Side-chain changes in a nanobody designed against peptidase M20

The starting design is a nanobody (VHH) modelled against a largely helical surface of peptidase M20 from Flavobacteriales, which it meets with all three CDR loops and part of its framework. The structures and binding effects described here are computed predictions, not experimental observations.

Target sequence, possibly a single domain: MEIPDKLKFEYLLSLDNHIETKGIDNRKETMKKIFEITKKIADLGFGEKDIHGITTDEEVYIKYEKWRKANNV

Starting nanobody: QVQLVESGGGLVQAGGSLRLSCTASGRISSNASMAWFRQAPGKEREFLATVYLSDGSTYYMDSVKGRFTISRDKGKNTVYLQMDSLKPEDTAVYYCTAITVFYRPTMYWGQGTQVTVSS

A model of the two together, with the target as the first chain:
């Protein structure tokens, strides 16, 4: 069983947005987004090790960069 | 790899105070953020507060605003959660998180520390 690719991409994007965002009000919203996505992944039955693994999977990251460009995000 | 270790949990009377600590082992980037969450029995995990290590700015959820204070030791990988005017509904496992980046942004979680507030 794997986390759906779209959720993996949204998770990676949420982390990138949080790091890139300036200003405290914007960073509050990016933190909320990260939590929302981790909850969606957890609701599918995945654990914290599975979520952490998204950030260490080079194949996922390559697909994510393509997805990011295709969606202009 | 970063490991987060929470400490300072325990049993406290309603109206009392408690100070939680979270220390990160390993390197934390200068633009990292650290945050506190909690999870009460039978409830979903709740975001409480965050601090940005670059400038020390903080944000609090309404549920704890005015009662909890997140802070950090400048130059250390340690954050604190000062909890005042504690209520029985604050009883939960409290978790520390960090989002840091060197190659890619990565989120880490601690194992949690139990806080029990008795009436």
């Amino acid at each position: 069983m794997e986390i759906p690719d779209k959720l993996k991409f949204e998770y990676l994007l949420s982390l990138d947005n949080h790091i890139e965002t300036k200003g405290i009000d914007n960073r509050k919203e990016t933190m909320k987004k990260i939590f929302e996505i981790t909850k969606k992944i957890a609701d599918l039955g995945f654990g914290e090790k599975d979520i952490h693994g998204i950030t260490t999977d080079e194949e996922v990251y390559i697909k994510y960069e393509k997805w990011r460009k295709a969606n202009n995000v | 790899q970063v490991q987060l270790v929470e400490s300072g949990g325990g049993l406290v009377q309603a109206g009392g105070s408690l100070r939680l600590s979270c220390t990160a082992s390993g390197r934390i980037s200068s633009n990292a953020s650290m945050a506190w969450f909690r999870q009460a029995p039978g409830k979903e995990r709740e975001f409480l507060a965050t601090v940005y290590l670059s400038d020390g700015s903080t944000y609090y959820m309404d549920s704890v605003k005015g009662r909890f204070t997140i802070s950090r030791d400048k130059g250390k990988n340690t954050v604190y959660l000062q909890m005042d005017s504690l209520k029985p509904e604050d009883t939960a496992v409290y978790y520390c998180t960090a989002i840091t980046v060197f190659y890619r942004p990565t989120m880490y979680w601690g194992q949690g520390t139990q806080v029990t507030v008795s009436s």

Numbering is sequential along each chain and follows no antibody scheme. In CDR3, I99, V101 and P105 together cover target L15, D16, H18, I19 and M31, while R104 forms a salt bridge with target E58. S33 in CDR1 hydrogen-bonds to target H18, and Y52 and Y59 in CDR2 lie against target R27 and K28, respectively. The framework sets F37 and F47 against target F35 and M31, and pairs E44 and R45 with the opposite charges of target K39 and E48. Each round alters the parent, meaning the best design so far.

Round 1 makes the change P105R in CDR3, and the variant is predicted to bind far less tightly than the parent. The proline rests against target L15, D16 and I19, whereas the arginine variant cannot be placed reliably. A long, charged side chain probably substitutes poorly for a compact ring on this partly hydrophobic patch. P105 is retained.

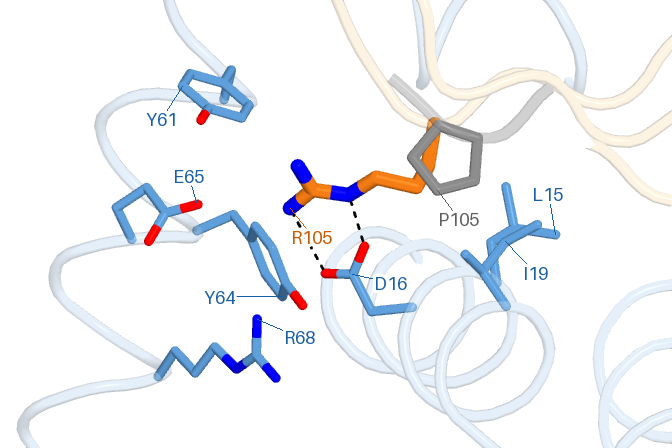
P105R near target L15, D16, I19 and Y61, with the old side chain in gray, the new one in orange and target residues in blue. Throughout, dashed lines are the polar contacts of just the one model drawn; only those that persist from model to model count as bonds in the text.

Round 2 introduces I99V in CDR3, which is classified as strongly affinity-enhancing in the prediction. Isoleucine contacts target L15, H18, I19 and M31; valine, one carbon smaller, keeps H18 and I19. Binder S33 and the backbone of binder N31 gain hydrogen bonds to target R27, suggesting that the smaller residue lets CDR1 settle more closely. This variant becomes the parent.

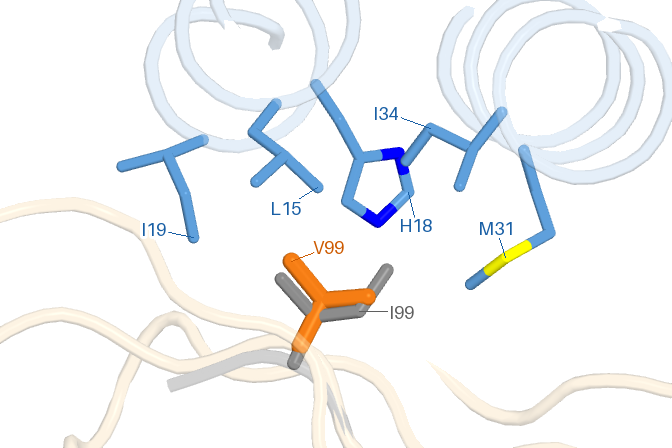
I99V with target L15, H18, I19, M31 and I34.

Round 3 checks T106R in CDR3, and in silico it looks like a large downgrade. Both side chains touch target T55, and arginine adds a hydrogen bond to its backbone. However, binder Y59 loses a hydrogen bond to target K32, and binder W109 leaves target T38. Accommodating the arginine may shift the wider interface, and the change is dropped.

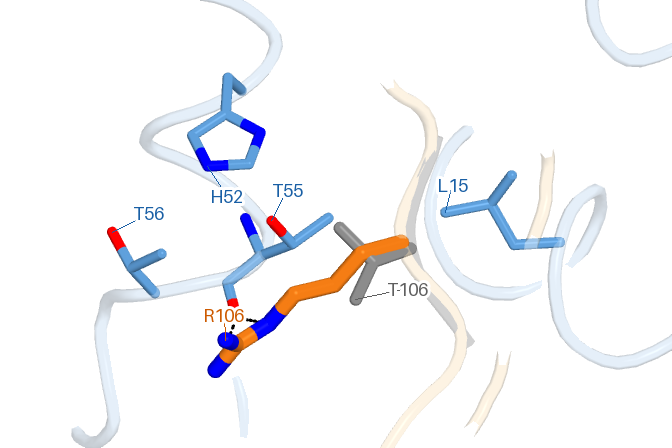
T106R with target L15, H52, T55 and T56.

Round 4 combines T97R, T100S and R104H in CDR3. Against the parent, predicted binding is judged far worse. The two threonines only graze target F35 and I19, but R104 pairs with target E58 and lies against target Y61. A shorter, mostly neutral histidine is unlikely to preserve that salt bridge, although the variant has no dependable placement and the three effects cannot be separated. None is kept.

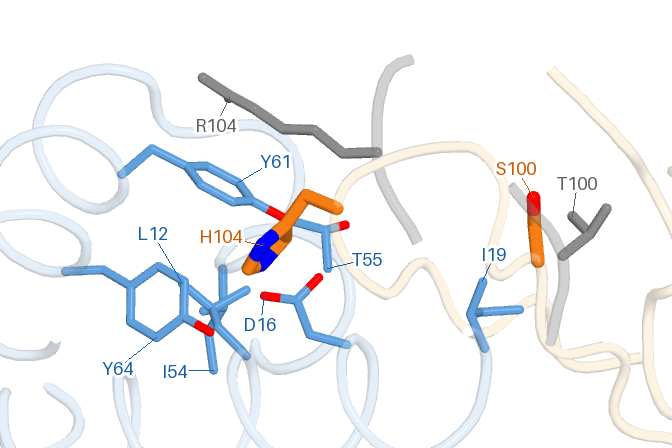
R104H and T100S near target D16, I19 and Y61, with the variant laid onto the parent's pose.

Round 5 tests S33G in CDR1, giving a complex that is expected to be much weaker than the parent's. Serine hydrogen-bonds to target H18 and R27, while glycine, lacking a side chain, only brushes H18. The bond from the binder N31 backbone to target R27 also disappears. The hydroxyl appears to organize this polar site, and serine stays.

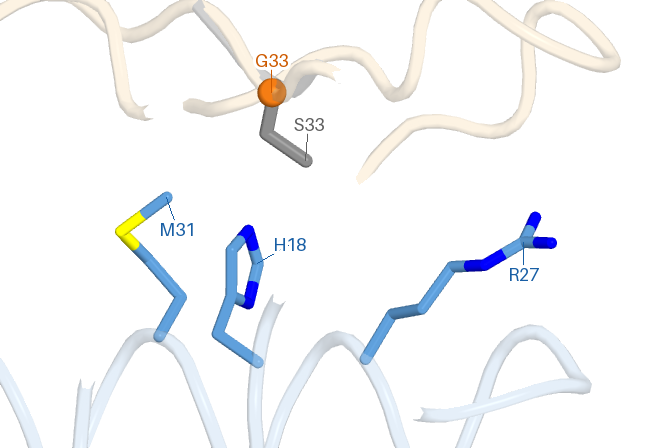
S33G with target H18, R27 and M31.

Round 6 makes Y103F in CDR3, and the computed classification is affinity-neutral. Tyrosine has marginal contact with target E58, and phenylalanine has no persistent partner. The deleted hydroxyl evidently contributes little, and the parent is unchanged.

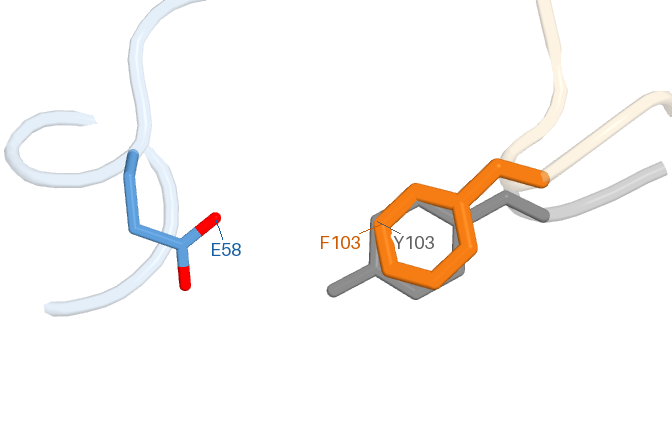
Y103F with target E58.

Round 7 examines T100V in CDR3, which looks like a substantial loss in modelled binding. Threonine scarcely reaches target I19 and valine makes no lasting contact, so direct contacts do not explain the result. Binder N31 and S33 both lose their hydrogen bonds to target R27, which may mean that the threonine hydroxyl helps maintain the shape of the loops. T100 remains.

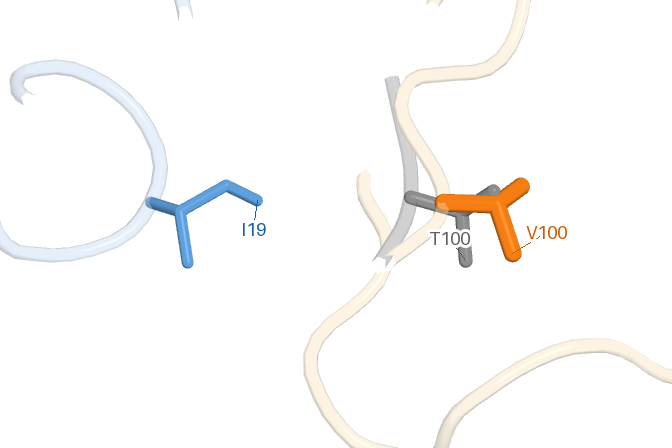
T100V with target I19.

Round 8 compares a variant carrying Y52R and Y59F in CDR2 and V101I in CDR3 with the parent, and its predicted binding is far worse. Binder Y52 lies against target G23 and R27. The arginine replacing it hydrogen-bonds to the backbone of target H18, I19 and T21, but brings a positive charge close to R27, which trades its CDR1 bonds for bonds to binder S57. Binder F59 loses the tyrosine's hydrogen bond to target K32, while I101 still meets target I19. Charge repulsion is a plausible but unisolated cause, and all three changes are discarded.

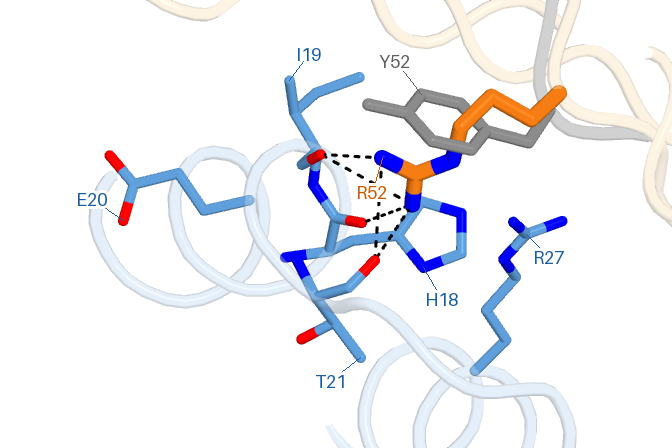
Y52R near target H18, I19, T21 and R27, with the parent laid onto the new pose.

Round 9 introduces Y59G in CDR2, and the variant is predicted to bind more tightly than the parent. Tyrosine contacts target I24, K28 and K32, whereas glycine only skims the first two. In exchange, binder F47 and T50 reach target K28, and binder R45 hydrogen-bonds to target T38. Removing the ring may let neighbouring residues fit better. Y59G is carried forward with I99V.

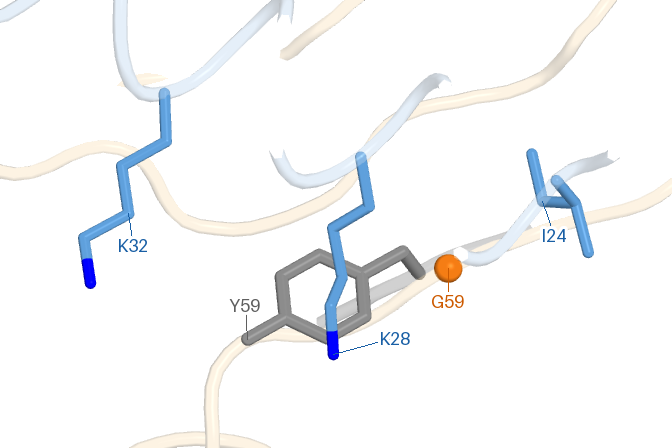
Y59G with target I24, K28 and K32.

Round 10 tests S33L, which the prediction classes as strongly affinity-reducing. Leucine cannot reproduce the serine's hydrogen bonds to target H18 and R27, and no convincing bound arrangement emerges. It is probably both too large and too nonpolar for this site, and the parent stands.

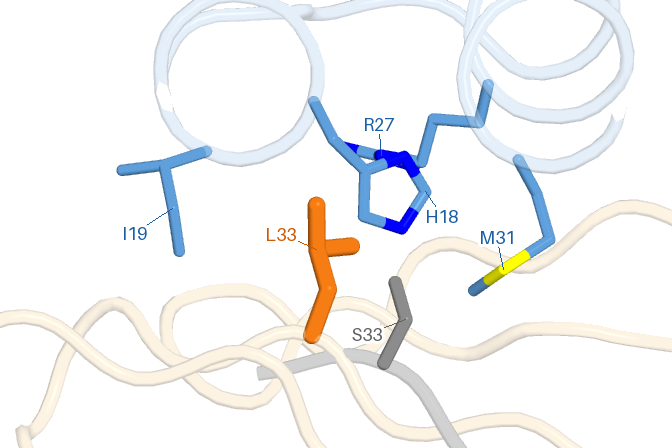
S33L with target H18, I19, R27 and M31.

Round 11 checks Y108H in CDR3; computationally, it is a major step down. Tyrosine rests against target H52, which the smaller histidine hardly reaches. Nearby, binder T106 loses target T55, and hydrogen bonds from binder N31 and R45 also lapse. The larger ring may steady this end of the loop, and it is retained.

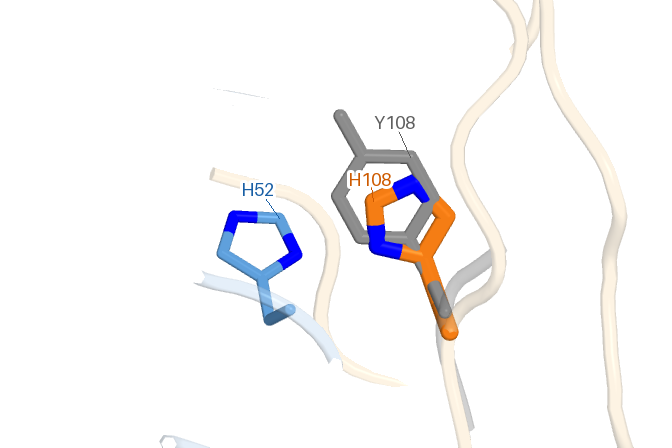
Y108H with target H52.

Round 12 assesses S33W, V99W and R104K together, and modelled binding is judged much poorer than the parent's. The variant finds no reliable position on the target. In the parent, S33 and V99 both adjoin target H18, so two tryptophans could crowd that site. Lysine keeps the charge that pairs with target E58 but has less reach than arginine. The individual effects are unresolved, and the set is rejected.

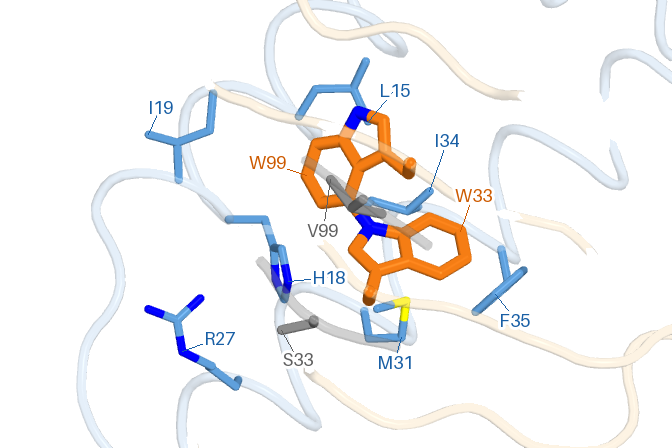
V99W and S33W with target L15, H18, I19, R27 and M31.

Round 13 makes P105E, and the predicted complex is far weaker than the parent's. Glutamate keeps contact with target L15 and D16 and hydrogen-bonds to target Y61, but loses target I19 and puts a negative charge beside D16. That repulsion may add to the cost, shared with P105R, of removing a rigid, nonpolar ring. Proline stays.

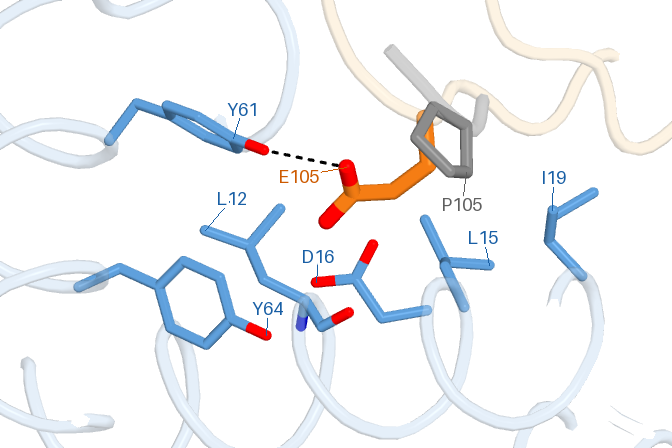
P105E with target L15, D16, I19 and Y61.

Round 14 introduces S33E, computed to be strongly affinity-reducing. Glutamate preserves a hydrogen bond to target H18 and forms a salt bridge with target R27, yet the binder N31 backbone loses its bond to R27, and framework contacts with target T38 and K39 disappear. Taken with glycine and leucine, this suggests that the site needs a side chain that is small as well as polar. The change is not kept.

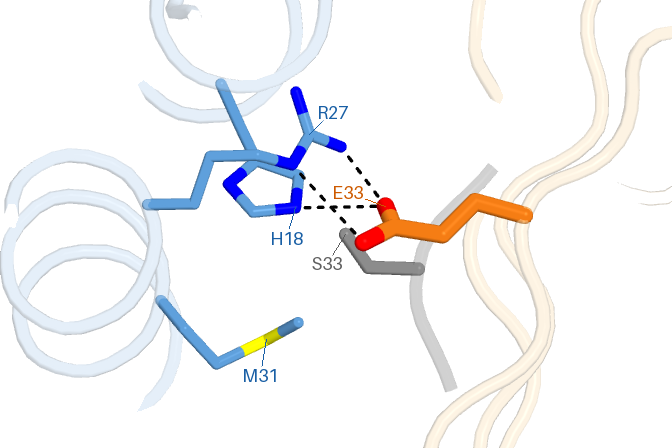
S33E with target H18, R27 and M31.

Round 15 examines S57V in CDR2, which looks like a severe downgrade in silico. Serine sits against target I24, whereas valine gives up that contact and only grazes target R27. Both CDR1 hydrogen bonds to R27 are lost, so the branched, nonpolar side chain may disturb that arginine's placement. S57 remains.

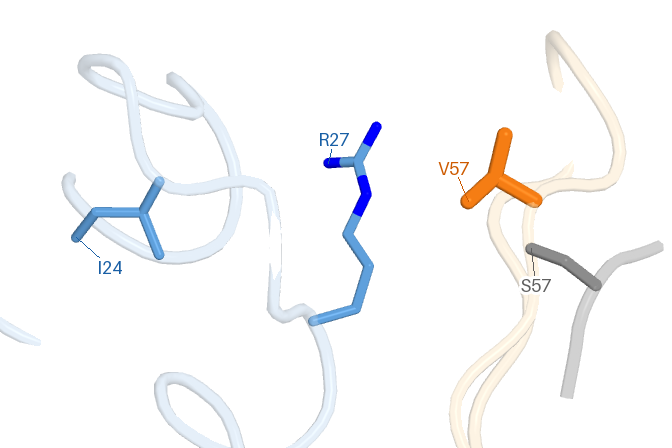
S57V with target I24 and R27.

Round 16 combines G59W in CDR2 with T106V and M107L in CDR3. Relative to the parent, predicted binding is judged better. Tryptophan spans target I24, K28 and K32, plausibly laying its broad ring along the isoleucine and the lysines' hydrocarbon stems. Binder V106 exchanges the threonine's contact with target T55 for light touches on target L15, H52 and T55. Binder L107 keeps target F35 but loses target I34. No single change can be credited, and all three enter the parent.

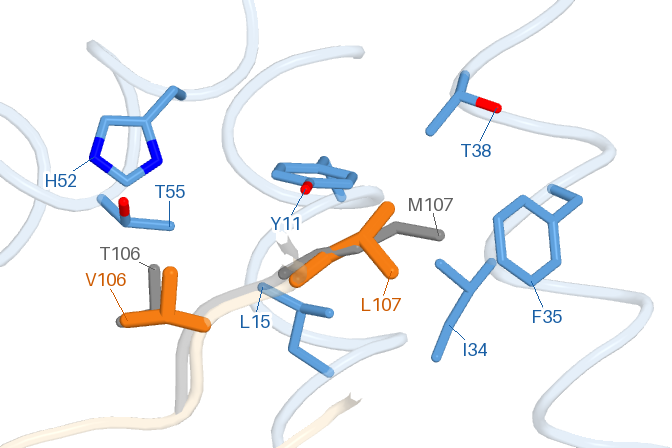
M107L and T106V with target I34, F35, H52 and T55.

Round 17 makes Y52W, W59Y and L107Q, and the variant is expected to bind far less tightly than the parent. Binder W52 adds target H18 to its contact with R27, while Y59 retains only target K28. Binder Q107 leaves target F35 and instead hydrogen-bonds to target Y11 and, through its own backbone, target H52. The CDR1 bonds to target R27 again vanish. Their loss and the reduced nonpolar contact could both contribute, and the changes are dropped.

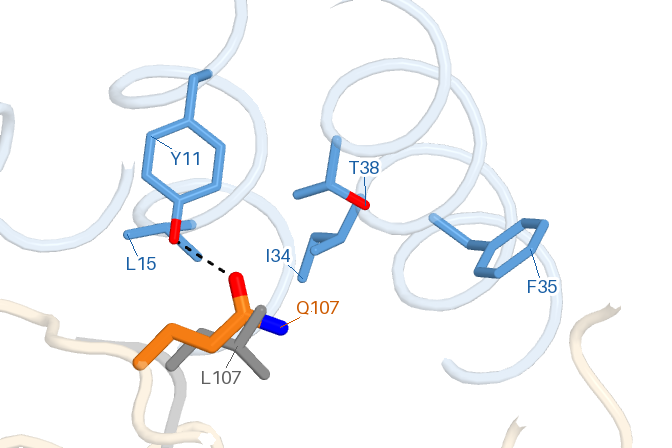
L107Q with target Y11, L15, I34, F35 and T38.

The best design overall comes from round 16 and differs from the start by Y59W, I99V, T106V and M107L. It is predicted to bind far better than the starting nanobody, with a confidently modelled interface.

Final nanobody: QVQLVESGGGLVQAGGSLRLSCTASGRISSNASMAWFRQAPGKEREFLATVYLSDGSTWYMDSVKGRFTISRDKGKNTVYLQMDSLKPEDTAVYYCTAVTVFYRPVLYWGQGTQVTVSS

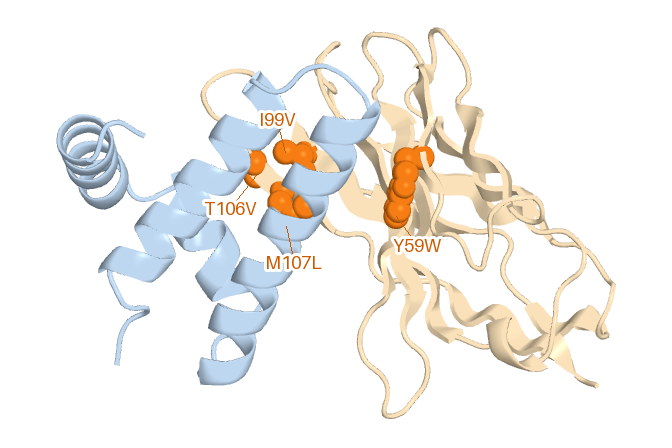
The whole final complex, with the target in pale blue, the binder in pale orange and side chains that differ from the start as orange spheres.

The predictions favor a binder that covers target L15, I19 and M31 with compact nonpolar residues, here V99, V101 and P105. Valine in place of isoleucine at binder position 99 gives the clearest single gain. Beside this patch, target H18 and R27 are best served by the small hydroxyl side chain of binder S33, with the N31 backbone also holding R27. Many poorer variants lose one or both of these bonds to R27. Single changes also support keeping binder S57, T100 and Y108, whereas position 103 accepts either tyrosine or phenylalanine.

The favored design also surrounds target F35 with binder F37, T97, L107 and W109, sets the uncharged Y52 against target R27, and pairs R104 with target E58, although these contributions are not tested individually. Binder position 59 follows no simple size rule, since glycine improves on tyrosine and tryptophan succeeds as part of a combination. The predictions disfavor bulk near target H18, charged residues at binder position 105, arginine at 106 and, more tentatively, positive charge beside target R27. An added hydrogen bond or salt bridge is not enough when the surrounding fit deteriorates.